The target was a DUF1508 domain-containing protein from Streptomycetaceae.

Target sequence: MGDVLVGRGRCSAAQVGDGLYGWRLKALNGRVVGVSVPCYRTEEAALTACQALCLEGAVAIAEHARIAHVHQGVGWVWTVSLTAGRPLARSPRAYERYGTCRKSLGSFVALLEEVAA

Starting minibinder: DENEPLGVLEIRRRADGTYVAIFTVKLPGGNRVFIFPPMNERQLRAFEEAASDFLPAIIERERRRAEEEERRRQ

Backbone model:
């Protein structure tokens, strides 16, 4: 199961556990800009979820973005959801500084805006 | 787990073009919510530049207060 192009981005699936899959959203240069929070039973389900997220558009996602500080030496992470509910995507890594985390969220949203256009 | 948030920041844009920051500190006995005064864009940038320093300090202060309060109840 290869990458699925969505505008100027790519959805890919990866195994995250035994029989569990998640998705990654990559920029065209291969850099991962966001990853799934939920787990999925198949690669196809993960890819479908990533494509659906990309099609929902940046505006709805931006209204439900949160940036959190994680104490155990992890730093700052972001999450987004489509509604006031469960997170769908998160930062691909934790960031030592808030500003870097905020910029990472901005990159994710910018990619979604390109897809929606 | 390791990615359990200790504090969560949300920034909402109001209809009048100002911004409100809402910071929730996660505590075992119940969350503590801080709502900062509305900010214009310049103030928001200054807030965000300082966030890495002062928001973790707020978390540490609130966790200490919660631990002290729990001990007094014991």
């Amino acid at each position: 199961m290869g990458d699925v192009l969505v505008g100027r981005g790519r959805c890919s699936a990866a195994q995250v556990g035994d029989g569990l899959y998640g998705w990654r959203l990559k920029a065209l240069n291969g850099r991962v800009v966001g990853v799934s929070v939920p787990c999925y039973r198949t690669e196809e389900a993960a890819l479908t979820a990533c494509q659906a997220l990309c099609l929902e558009g940046a505006v709805a996602i931006a209204e439900h973005a949160r940036i959190a500080h994680v104490h155990q030496g992890v730093g700052w992470v972001w999450t987004v959801s489509l509604t006031a509910g469960r997170p769908l995507a998160r930062s691909p890594r934790a960031y030592e500084r808030y500003g870097t985390c905020r910029k990472s969220l901005g990159s994710f949203v910018a990619l979604l805006e390109e897809v929606a256009a | 787990d390791e990615n359990e948030p200790l504090g969560v920041l949300e920034i909402r844009r109001r209809a009048d073009g100002t911004y409100v920051a809402i910071f929730t500190v996660k505590l075992p006995g119940g969350n503590r919510v801080f709502i900062f005064p509305p900010m214009n864009e310049r103030q928001l940038r200054a807030f965000e530049e300082a966030a890495s320093d002062f928001l973790p300090a707020i978390i540490e202060r609130e966790r200490r207060r919660a631990e002290e309060e729990e001990r007094r109840r014991q």

All structures and outcomes were computed rather than measured, with effects on binding estimated from modelled interfaces.

The first variant, with glutamate in place of binder Asn3, serine in place of Ile11 and histidine in place of Arg12, ranked worse than the start. Loop residue Asn3 had grazed target Val70 and Val74. On the binder's first strand, Ile11 had brushed target Tyr98, while Arg12 had no lasting partner. The variant could not be placed reliably on the target, leaving the cause unresolved.

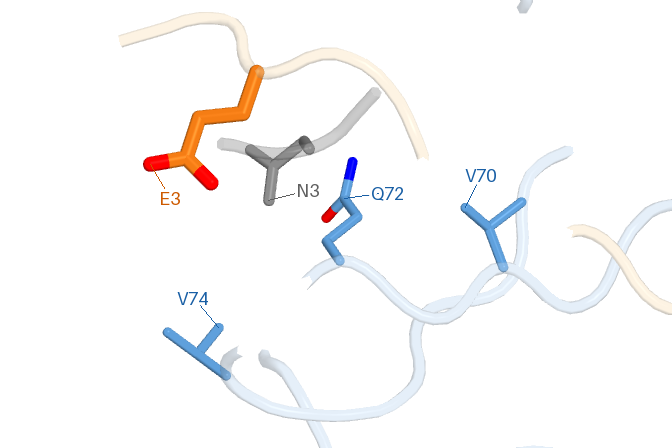
Glutamate in place of Asn3 is shown with target Val70, Gln72 and Val74, with the old side chain gray, the new one orange and target residues blue. Each close-up shows one of several predicted models, with close polar atoms joined by dashes; only those that persist from model to model count as bonds in the text.

Aspartate in place of Leu6, on the first strand, increased predicted affinity and was kept. Leucine had rested against target Val70 and His71. Aspartate preserved the backbone hydrogen bond to target His69, added a further hydrogen bond to it and lay against both histidines, suggesting that a small polar side chain suited this patch. Binder Asp53 also gained a salt bridge to target Arg97.

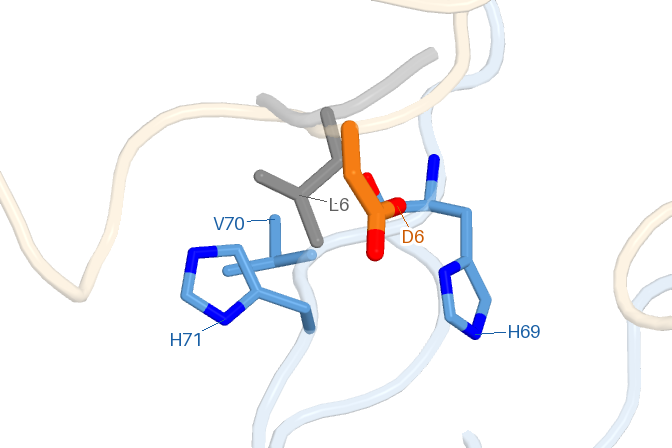
Aspartate in place of Leu6 is shown with target His69, Val70 and His71.

Glutamine in place of Pro5, serine in place of Asp6 and tyrosine in place of Glu10 gave a predicted loss against the best design so far. The original residues had engaged target Ala68, the histidine pair and Arg66, respectively. Tyrosine could not reproduce Glu10's salt bridge, but no dependable model of the complex emerged to support that explanation.

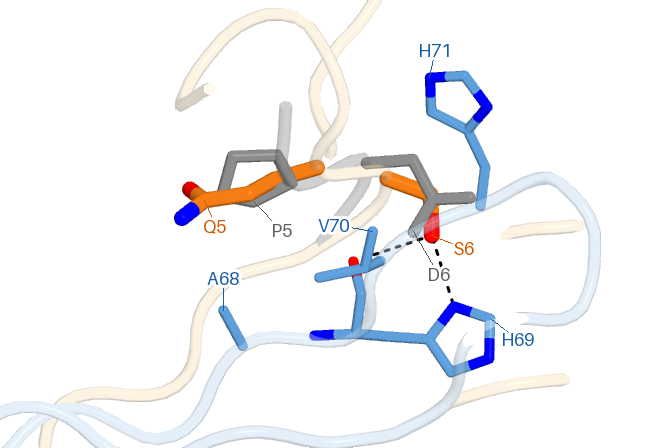
Serine in place of Asp6 and glutamine in place of Pro5 appear with target Ala68, His69, Val70 and His71.

Valine in place of Glu48, on the binder's helix, was predicted to be neutral and was not adopted. It still touched target Tyr98 and Arg102, but gave up the hydrogen bond to the former and the salt bridge to the latter. New contacts from binder Ile11 to target Tyr98 and binder Ser52 to target Trp76 may have compensated.

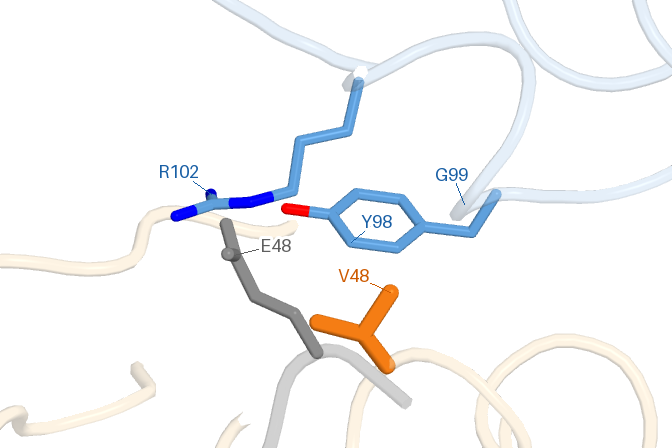
Valine in place of Glu48 is shown with target Tyr98, Gly99 and Arg102.

Asparagine in place of Glu48 ranked better and was carried forward. Like valine, it dispensed with the salt bridge, but its amide retained the hydrogen bond to target Tyr98, which binder Leu55 now also touched. Engaging the tyrosine thus seemed more useful here than carrying a charge.

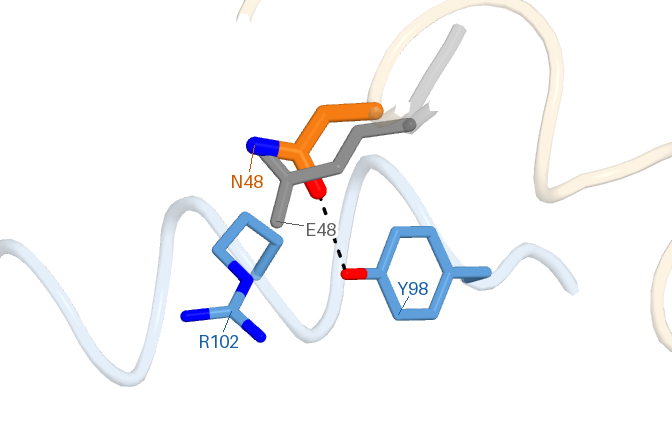
Asparagine in place of Glu48 appears with target Tyr98 and Arg102.

Glutamine in place of Ile11, threonine in place of Ser52 and histidine in place of Leu55 produced a large predicted loss. Gln11 hydrogen-bonded to target Tyr98 and Arg102, and Thr52 bonded to the target backbone at Tyr98 instead of Gly99. However, His55 touched only target Trp76, whereas leucine had also reached Tyr98. Binder Asn48 lost its hydrogen bond and Asp53 its salt bridge. The new polar contacts may have been a poor exchange for hydrophobic packing, although no change was isolated.

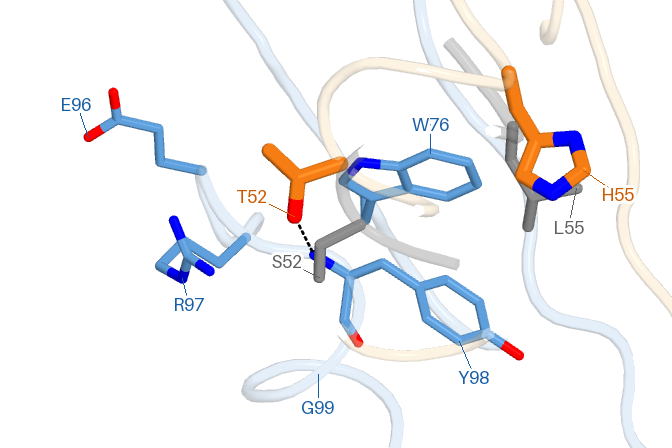
Threonine in place of Ser52 and histidine in place of Leu55 appear with target Trp76, Arg97, Tyr98 and Gly99.

With glutamate in place of Pro5, alanine in place of Gly7 and aspartate in place of Ser52, the predicted effect was positive, and all three were retained. Glu5 formed a salt bridge with target Arg66, and Ala7 maintained backbone pairing with target His69. Asp52 lay against target Arg97 and Tyr98 and hydrogen-bonded to the backbone of both Tyr98 and Gly99, a role well suited to a short carboxylate. Binder Glu4 gained a backbone bond to target His71. Together, these additions apparently outweighed the salt bridges lost from binder Glu10 and Asp53.

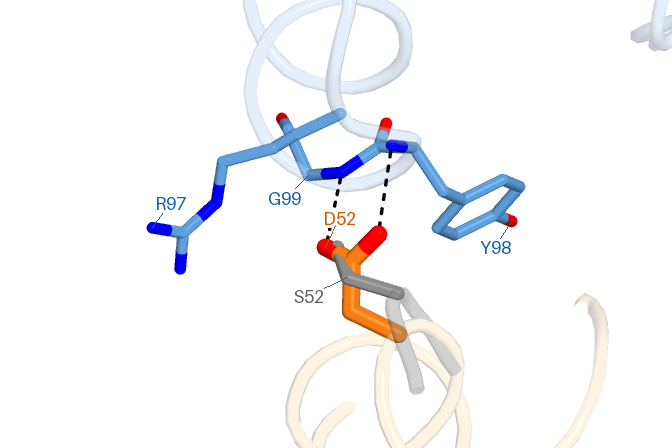
Aspartate in place of Ser52 is shown with target Arg97, Tyr98 and Gly99.

Glutamate in place of Asp6, leucine in place of Lys26 and proline in place of Asp52 ranked far worse, and the binder's placement became uncertain. Leucine removed a second-strand positive charge near target Arg66. Any benefit may have been overwhelmed by lengthening the side chain at the target histidines, or by proline, which distorts helices and lacks aspartate's hydrogen-bonding group.

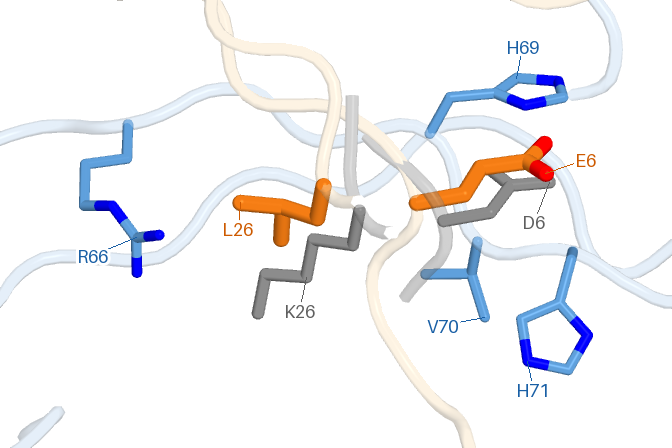
Glutamate in place of Asp6 and leucine in place of Lys26 appear with target Arg66, His69, Val70 and His71.

Leucine in place of Ile59, on the helix, decreased predicted affinity. Both side chains touched target His69, but binder Asp52 no longer rested against target Arg97 and Tyr98. The different branching may have altered how the helix sat.

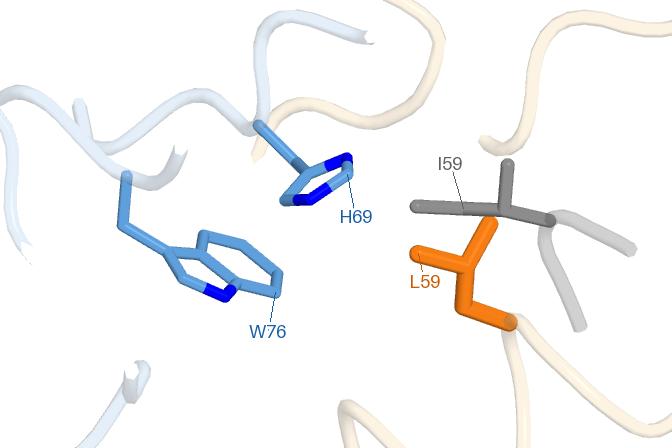
Leucine in place of Ile59 is shown with target His69 and Trp76.

Histidine in place of Ile11 was predicted to be deleterious. In the best design so far, Ile11 made a backbone hydrogen bond with target Ala65, which histidine exchanged for a bond to target Arg102. Binder Glu10 regained its salt bridge to target Arg66, but strand pairing appeared to matter more than either addition.

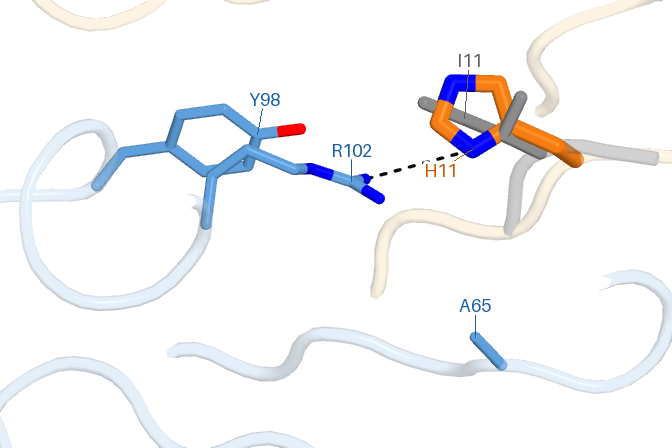
Histidine in place of Ile11 appears with target Ala65, Tyr98 and Arg102.

A variant with isoleucine in place of Leu9, leucine in place of Phe23 and histidine in place of Asn48 ranked worse. Ile9 preserved the backbone pairing with target Ile67 and the contact with Tyr98, while position 23, on the second strand, had no persistent target partner in either form. His48 added a hydrogen bond to target Arg102, but binder Ile59 lost touch with target His69. These contacts did not clearly explain the result.

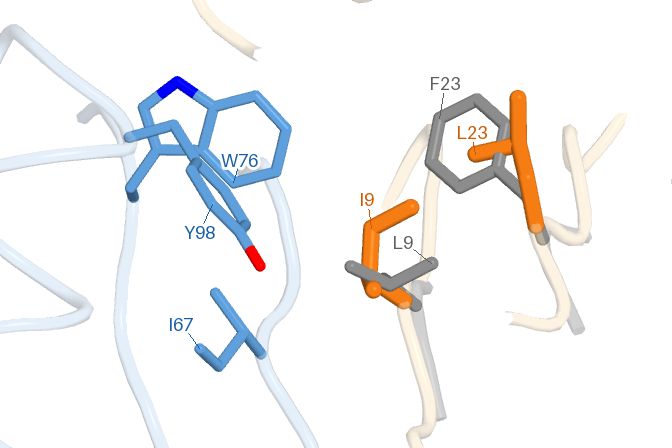
Isoleucine in place of Leu9 and leucine in place of Phe23 appear with target Ile67, Trp76 and Tyr98.

Valine in place of Ile11 had a negative predicted effect. Although it was also hydrophobic and branched, the backbone bond to target Ala65 disappeared, as it had with histidine. Isoleucine's particular size and shape may have held this part of the strand in position.

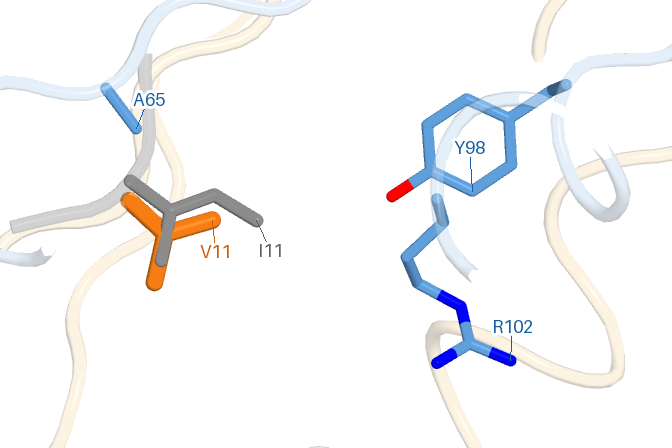
Valine in place of Ile11 is shown with target Ala65, Tyr98 and Arg102.

With glutamine in place of Glu5, valine in place of Ile11 and glutamine in place of Asn48, predicted affinity decreased. Each position lost a polar link to the target: the Arg66 salt bridge, the Ala65 backbone bond and the Tyr98 hydrogen bond, respectively. Target Arg66 paired with binder Glu10 and was no longer close to binder Lys26, but this was evidently insufficient.

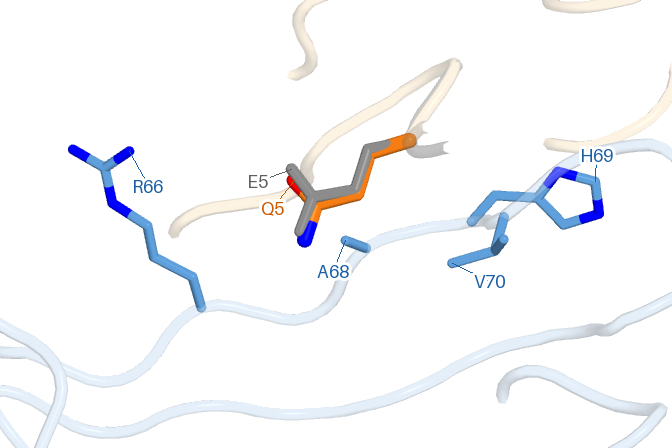
Glutamine in place of Glu5 appears with target Arg66, Ala68, His69 and Val70.

Isoleucine in place of Glu10 ranked about the same and was not kept. Both residues only skimmed target Ala65 and Arg66. With binder Glu5 already paired to that arginine, a second acid may have been dispensable.

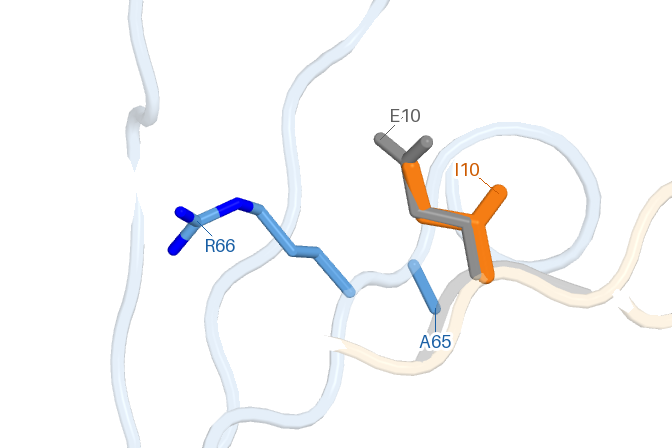
Isoleucine in place of Glu10 is shown with target Ala65 and Arg66.

Tyrosine in place of Glu5, leucine in place of Asp6 and lysine in place of Leu55 were together predicted to be strongly deleterious. The changes removed acidic partners of target Arg66 and His69 and put a charge where leucine had met target Trp76 and Tyr98. Each could have contributed, but the modelled complex was too uncertain to reveal new contacts.

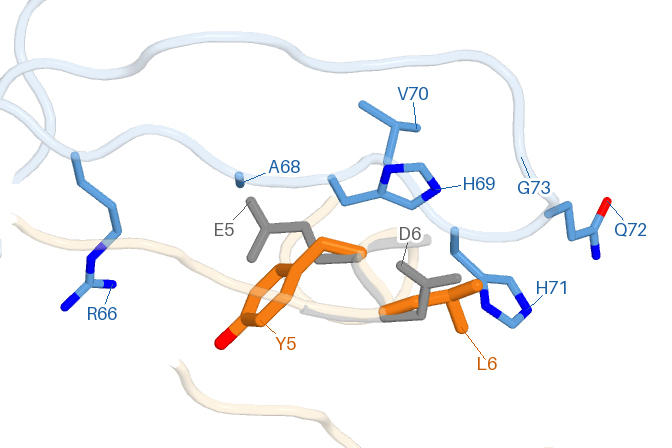
Leucine in place of Asp6 and tyrosine in place of Glu5 appear with target residues including Arg66, Ala68, His69 and His71.

Lysine in place of Arg13, glutamate in place of Arg45 and glutamate in place of Asp53 yielded a predicted gain and were kept. On the first strand, Lys13 preserved the backbone bond with target Glu63 and also settled against that acidic residue. Helix positions 45 and 53 had no sustained target contact before or after, but could have acted through overall charge or helix stability, so the gain could not be assigned to lysine alone.

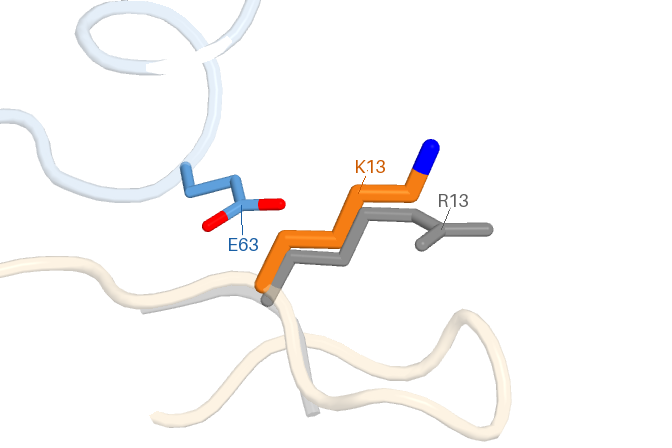
Lysine in place of Arg13 is shown with target Glu63.

This last variant was the best overall and ranked far better than the start, with a confidently predicted interface.

Final sequence: DENEEDAVLEIRKRADGTYVAIFTVKLPGGNRVFIFPPMNERQLEAFNEAADEFLPAIIERERRRAEEEERRRQ

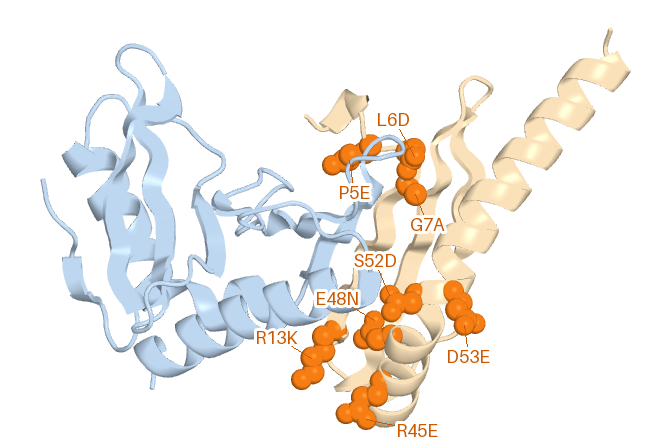
The final complex is shown with the target pale blue, the binder pale orange and side chains that differ from the start as orange spheres.

Overall, the predictions favored a binder whose first strand and preceding loop paired with the target backbone from Glu63 to His71. Along that stretch, the preferred binder residues were a short acid at position 6 for target His69 and His71, and isoleucine at 11 for pairing with target Ala65. Binder Leu9 linked target Ile67 and Tyr98, while position 10 tolerated losing its charge. Glutamate at 5 and lysine at 13 complemented target Arg66 and Glu63, though both were supported only in combination with other changes.

On the binder helix, the predictions favored asparagine at 48 for hydrogen bonding to target Tyr98 and isoleucine at 59 against target His69 and Trp76. Combined changes also pointed to aspartate at 52 for the target backbone at Tyr98 and Gly99, and hydrophobic leucine at 55 for target Trp76 and Tyr98. The predictions argued against histidine or valine at 11 and leucine at 59 and, less directly, against replacing Asp6, putting proline at 52 or making position 55 polar.